User: The target is Mitotic-spindle organizing protein 1 from Tremellales: MAPTGDEARLQSARETIDALYDLSQLLQTGLDKQTLSICTGMIEAGTNPETLAEVIKELRSQNEASKRRT

The starting nanobody, numbered sequentially: QWQLVESGGGLVQAGGSLRLSCTASGFSGNPIFQGWYRQTAGNEREWVAFILSSGSTNYADSVKGRFTISRDNAKNTVYLQMNSLKPEDTAVYYCATLSREEDDDDYYHFYWGQGTPVTVSS

Co-folded model of the target and the binder:
Amino acid sequence: MAPTGDEARLQSARETIDALYDLSQLLQTGLDKQTLSICTGMIEAGTNPETLAEVIKELRSQNEASKRRT
Amino acid sequence: QWQLVESGGGLVQAGGSLRLSCTASGFSGNPIFQGWYRQTAGNEREWVAFILSSGSTNYADSVKGRFTISRDNAKNTVYLQMNSLKPEDTAVYYCATLSREEDDDDYYHFYWGQGTPVTVSS
Repeated sequence: MAPTGDEARLQSARETIDALYDLSQLLQTGLDKQTLSICTGMIEAGTNPETLAEVIKELRSQNEASKRRT
Repeated sequence: QWQLVESGGGLVQAGGSLRLSCTASGFSGNPIFQGWYRQTAGNEREWVAFILSSGSTNYADSVKGRFTISRDNAKNTVYLQMNSLKPEDTAVYYCATLSREEDDDDYYHFYWGQGTPVTVSS
């Protein structure tokens, strides 16, 4: 059960991600829960926007590569 | 239960080298982002280097050309090779991963190691 605060942090993050996902659907952004959880985690870590953009580009590149399999 | 185990820190003279290691367990799938951060007393934790699942790497300007991040997928281990060390590199170095736990559904979180101290003497 140690570190005991880590589970509370993770549960709070899940609630935040769920709220952002609900908002995303209302605004029809097309962002899925996986992408939002990645963004939330990177912001929580204090990662600069350029690094976040690189991570998102990487995720999108992997998704496009999966679609092009022959 | 997830773990990030850091090792390789210590005391080294300026101009010397150290290799930090971070072994991960208890996470599901391949992490999209793994990286190293460092923190000095009274300052915010700062990004040092990262490696993406594709193998793409990036470095903070202050360490570019001196530090190299790498990954051994067979060992679930990320390394930071630190060369030409300066006293300004003195900090606690933290391994970080953007991953899911084995029991977690679609939620990615940023996970941190406990930190490994590095001291570079002049």

Advisor: All structures and binding effects here are computed, not measured.

User: Is this a worse binder after Y107->K and H109->R?

Advisor: No, it is predicted to bind about the same, so the start remains the running best. Binder Y107 lies against target R14, I17 and K33 and hydrogen-bonds to D18, while binder H109 touches target L10. Neither replacement can be placed reliably, leaving the result unexplained.

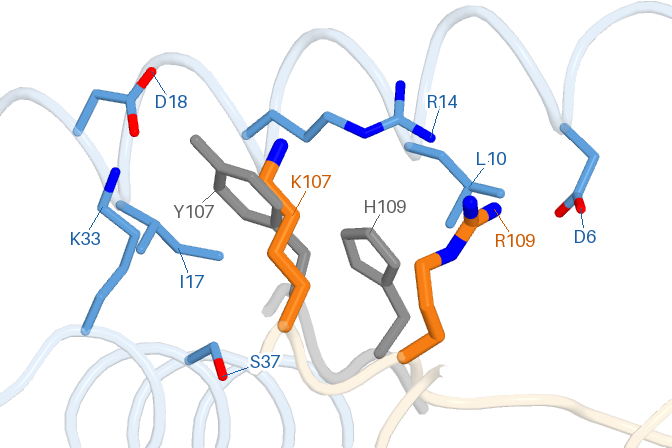
Y107->K and H109->R overlaid on the earlier pose, with old side chains gray, new ones orange and target residues, including L10, R14 and D18, blue. In every panel, a dashed line is a polar contact in that particular model; only those that persist from model to model count as bonds in the text.

User: Is the design with S56->K and Y108->V tighter or looser?

Advisor: Tighter, by prediction, and it becomes the running best. Binder S56 has no stable partner, whereas lysine forms a salt bridge with target E54. Valine keeps tyrosine's backbone hydrogen bond to target S37 but stops packing against Q34. The charge pair may explain the gain, though neither swap is isolated.

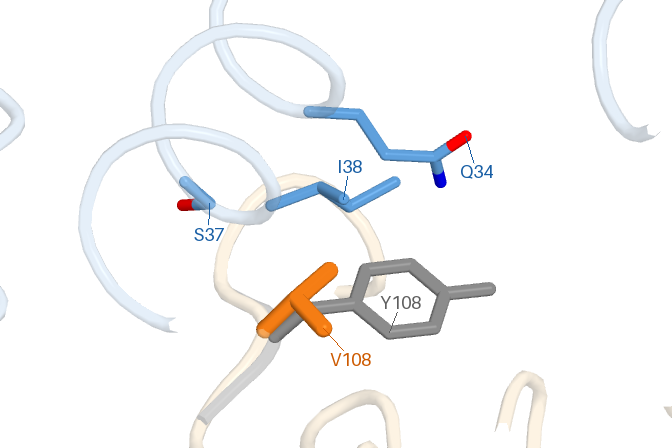
Y108->V beside target Q34, S37 and I38.

User: Do V108->Y and H109->L weaken the interaction?

Advisor: No, the modelled interaction tightens, and both carry forward. The restored tyrosine reaches target Q34 and L59. Leucine keeps histidine's contact with target L10 and adds R14, so broader nonpolar packing plausibly helps.

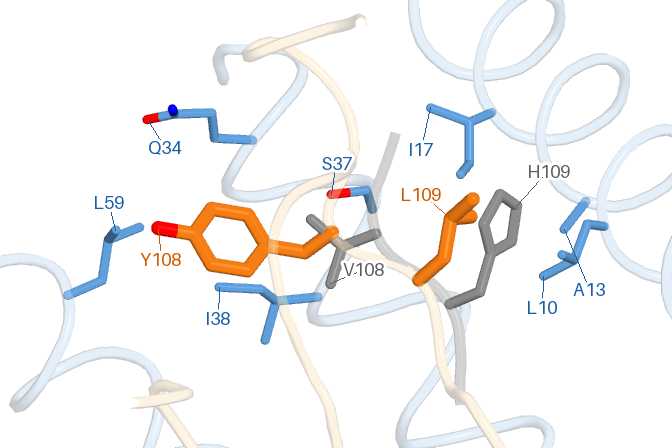
V108->Y and H109->L near target L10, Q34 and L59.

User: Are I32->L and L52->Y likely to gain or lose affinity?

Advisor: They are predicted to lose affinity. Binder I32 spans target V55, E58, L59 and Q62; leucine retains only L59. Tyrosine trades target E54 for V55, and its bulk may displace binder S53 and S54, which lose hydrogen bonds to target E58.

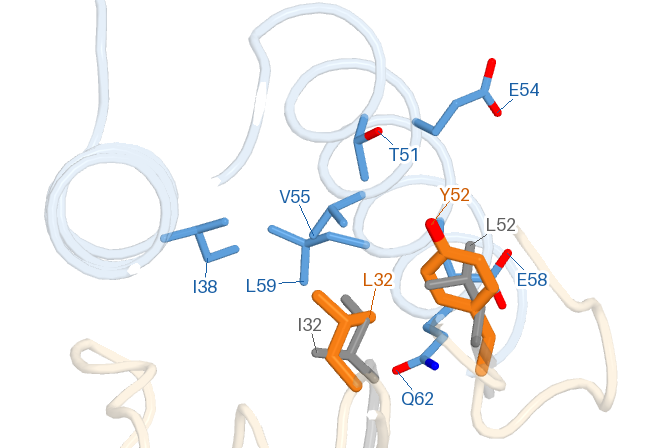
I32->L and L52->Y beside target V55, E58 and L59.

User: Tell me whether I32->L with E101->D affects binding.

Advisor: It doesn't appear to in the predictions, so neither is kept. Leucine exchanges target Q62 for I38, and aspartate preserves glutamate's salt bridge to target R14. This casts suspicion on L52->Y in the previous design.

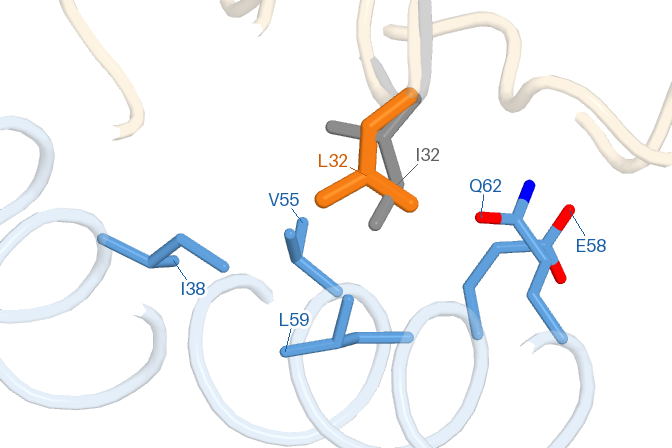
I32->L among target I38, V55 and L59.

User: Gain, loss or no change from I32->L with Y107->L?

Advisor: No predicted change, and the running best stands. Binder L107 touches only target A13, giving up tyrosine's hydrogen bond to D18. That bond seems dispensable, though new contacts elsewhere may compensate.

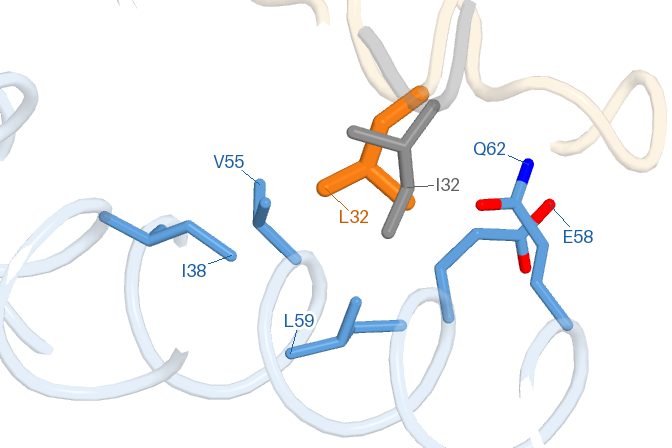
I32->L near target I38, E58 and Q62.

User: Does the nanobody bind worse after Y107->K and L109->R?

Advisor: Yes, it is predicted to bind far worse. Lysine leaves tyrosine's site and merely grazes target Q34, while arginine loses leucine's hold on target L10 and R14. Positive charge may be unwelcome near R14. The same residues make little difference in the starting design, but there they displace no leucine.

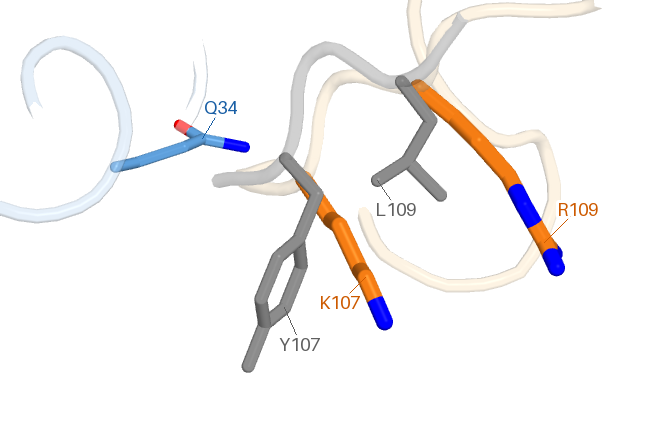
Y107->K and L109->R with target Q34, the old binder overlaid on the new pose.

User: Is the F50->I and F110->M design tighter or looser?

Advisor: Much looser, as modelled. Binder F110 covers target G41, M42 and A45, with a backbone hydrogen bond to R9; methionine keeps only G41. A flat ring probably suits the surface left open by small glycine and alanine. Isoleucine also loses target E54 while keeping T51, so either swap may contribute.

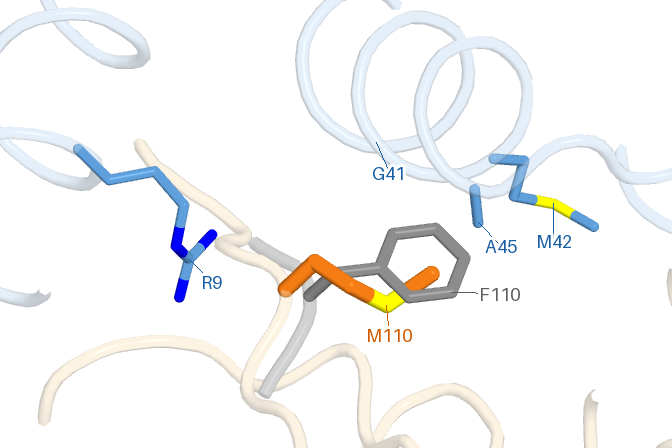
F110->M beside target R9, G41, M42 and A45.

User: Do F50->S and Y111->W weaken the interaction?

Advisor: No, the computed interaction is essentially unaffected, and neither is kept. Serine loses target E54 and only brushes T51, while tryptophan rests on target L10 as tyrosine does. The binder's ring at 50 looks optional, unless tryptophan offsets its loss.

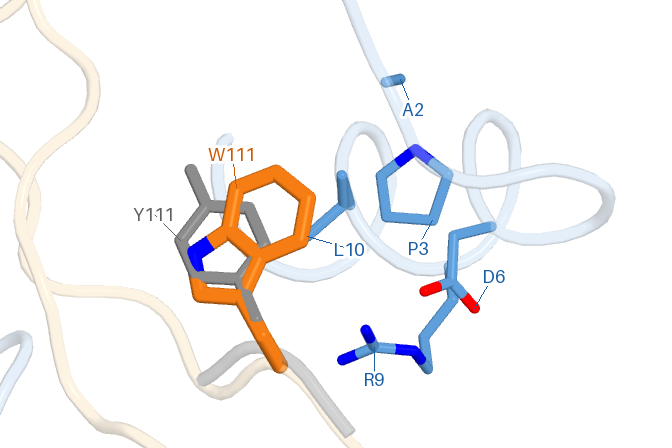
Y111->W near target D6, R9 and L10.

User: Assess whether I32->P with F110->N gains or loses affinity.

Advisor: A large loss is expected. Proline abandons isoleucine's contacts for target I38. Asparagine adds hydrogen bonds to target E44 and the G41 backbone but leaves M42 and A45. Polar bonds seem a poor substitute for the ring's packing, although proline may also distort its loop.

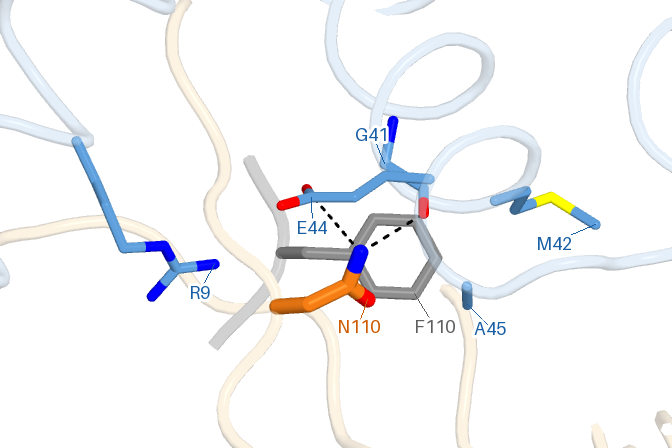
F110->N beside target G41, M42, E44 and A45.

User: Do L52->Y and Y107->I affect binding?

Advisor: They seem to: predicted binding weakens. Isoleucine drops the bond to target D18 but gains L10 and A13. Binder Y52 again trades target E54 for V55, and binder I32 loses target V55, E58 and Q62, suggesting crowding by the larger ring.

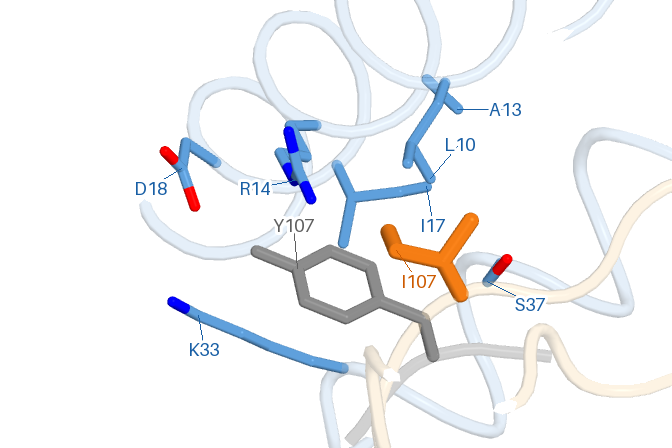
Y107->I among target L10, A13, R14 and I17.

User: Gain, loss or no change from Y107->I with L109->R?

Advisor: A predicted loss. Isoleucine sits against target I17, K33 and S37, without the D18 bond. Arginine keeps target L10 but loses R14, possibly through charge repulsion, and binder F110 loses its backbone bond to target R9.

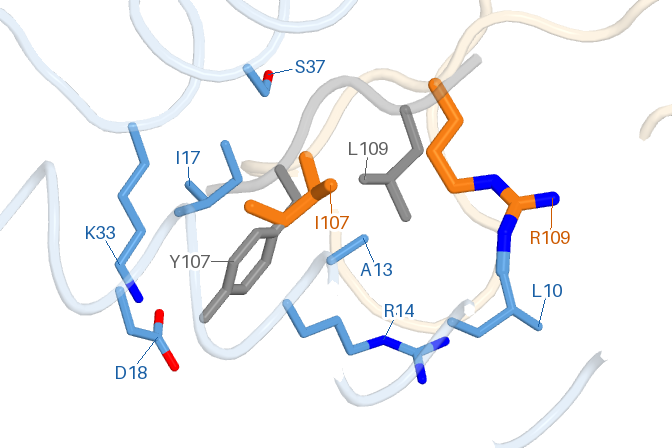
Y107->I and L109->R near target L10, R14 and I17.

User: Is this a worse binder after F50->T and L52->N?

Advisor: Yes, it is computed to bind worse. Threonine keeps target T51 but not E54, and asparagine has no lasting contact where leucine lies along target E54 and E58. Since an earlier design tolerates serine at 50, losing leucine is the likelier cause.

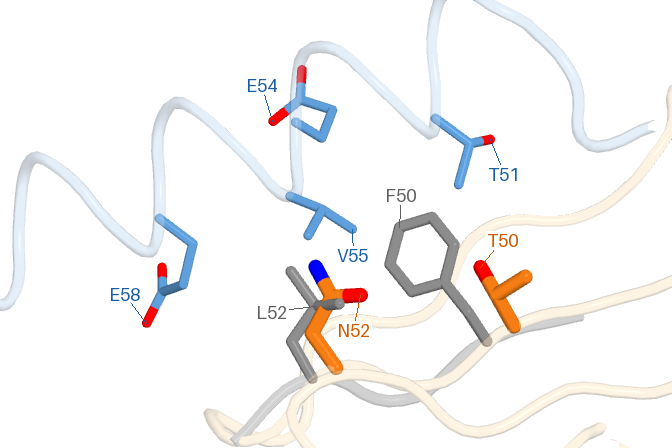
F50->T and L52->N beside target T51, E54 and E58.

User: Is binding tighter or looser with K56->Y and Y107->F?

Advisor: Far looser, by prediction. Tyrosine touches target E54 but cannot replace lysine's salt bridge. Phenylalanine keeps target R14 and I17 but lacks the hydroxyl that bonds to D18. Another design loses that bond harmlessly, which points tentatively to the missing charge.

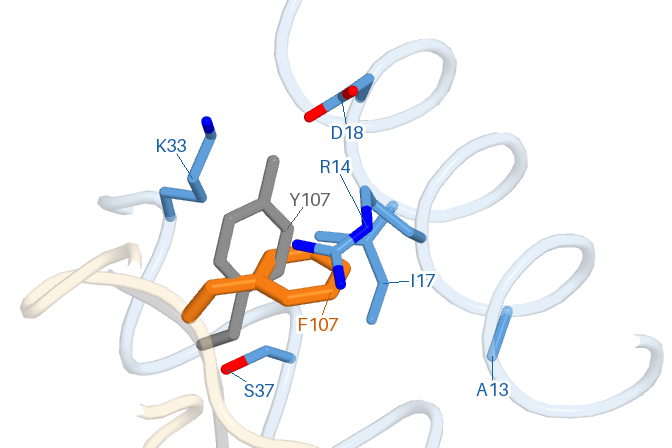
Y107->F near target R14, I17 and D18.

User: Do L52->R and E101->L weaken the interaction?

Advisor: Yes, the modelled interaction weakens, even though arginine replaces leucine's packing with salt bridges to target E54 and E58. Binder position 101 exchanges its bridge to target R14 for contact with L10, and binder I32 loses much of its packing. Those losses may outweigh the new charge pairs.

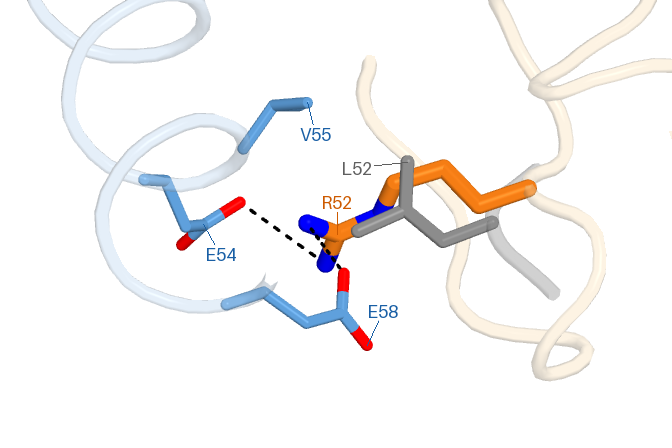
L52->R beside target E54, V55 and E58.

User: Are E101->D and Y107->I likely to gain or lose affinity?

Advisor: They are predicted to gain affinity, giving a new running best. Aspartate leaves the salt bridge with target R14 and touches L10. Isoleucine trades tyrosine's largely charged neighbours for the nonpolar target patch of L10, A13 and I17, a plausible chemical match. Neither swap brings a gain in its other pairings, so the benefit may depend on the combination.

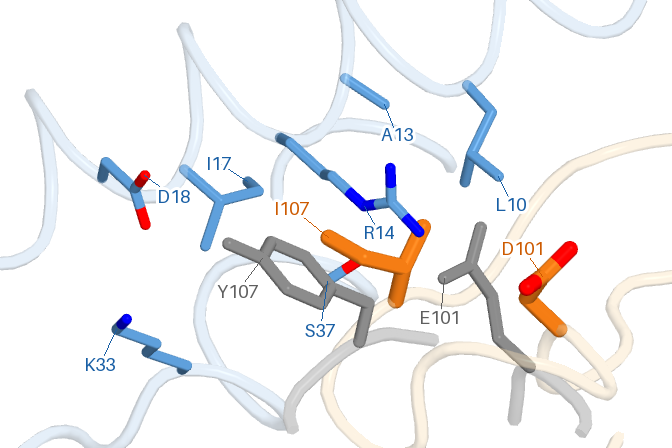
E101->D and Y107->I near target L10, A13, R14 and I17.

User: Tell me whether F50->S with F110->Q affects binding.

Advisor: It seems to: computed binding weakens. Serine again only skims target T51. Glutamine keeps the backbone bond to target R9 but loses the ring's contacts with G41, M42 and A45, probably the greater cost.

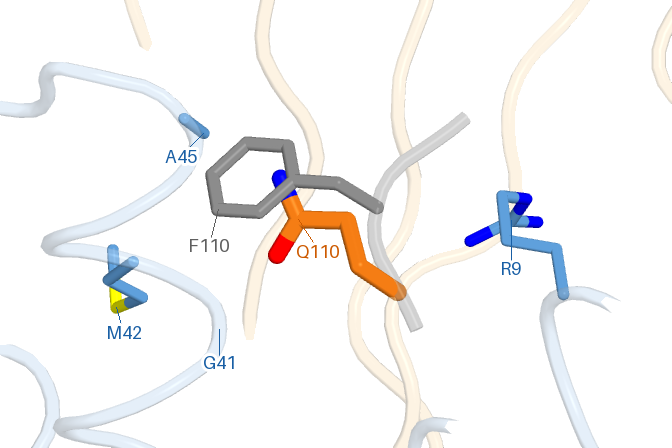
F110->Q beside target R9, G41, M42 and A45.

User: Which design is best overall?

Advisor: The one carrying S56->K, E101->D, Y107->I and H109->L is predicted to bind far better than the start, with moderate confidence in its interface: QWQLVESGGGLVQAGGSLRLSCTASGFSGNPIFQGWYRQTAGNEREWVAFILSSGKTNYADSVKGRFTISRDNAKNTVYLQMNSLKPEDTAVYYCATLSRDEDDDDIYLFYWGQGTPVTVSS

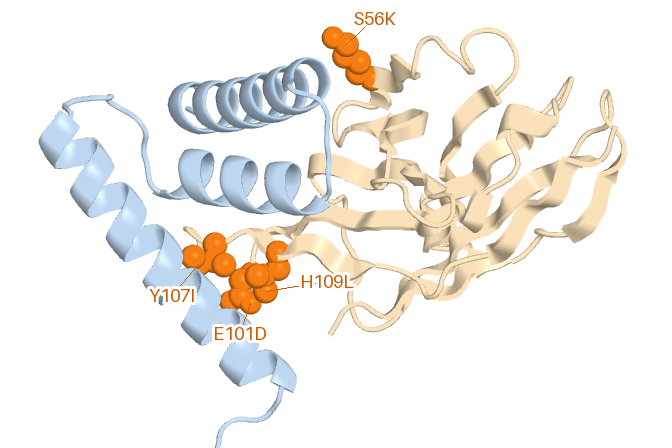
The final complex, with the target pale blue, the binder pale orange and side chains that differ from the start as orange spheres.

User: What does this target want from a binder?

Advisor: The predictions favor nonpolar packing against its helices, supported by polar bonds. In the binder's CDR3, that means phenylalanine at 110 over target G41, M42 and A45, aliphatic residues at 107 and 109, and a backbone bond from 108 to target S37. In CDR2, they favor leucine at 52, serines at 53 and 54 bonding to target E58, and lysine at 56 opposite target E54. Binder I32, F33 and L98 add nonpolar contacts, while position 50 seems more forgiving.

They disfavor replacing binder F110, L52 or K56, or putting arginine in place of L109, even where new hydrogen bonds or salt bridges appear. Because the swaps come in pairs, each preference remains an inference.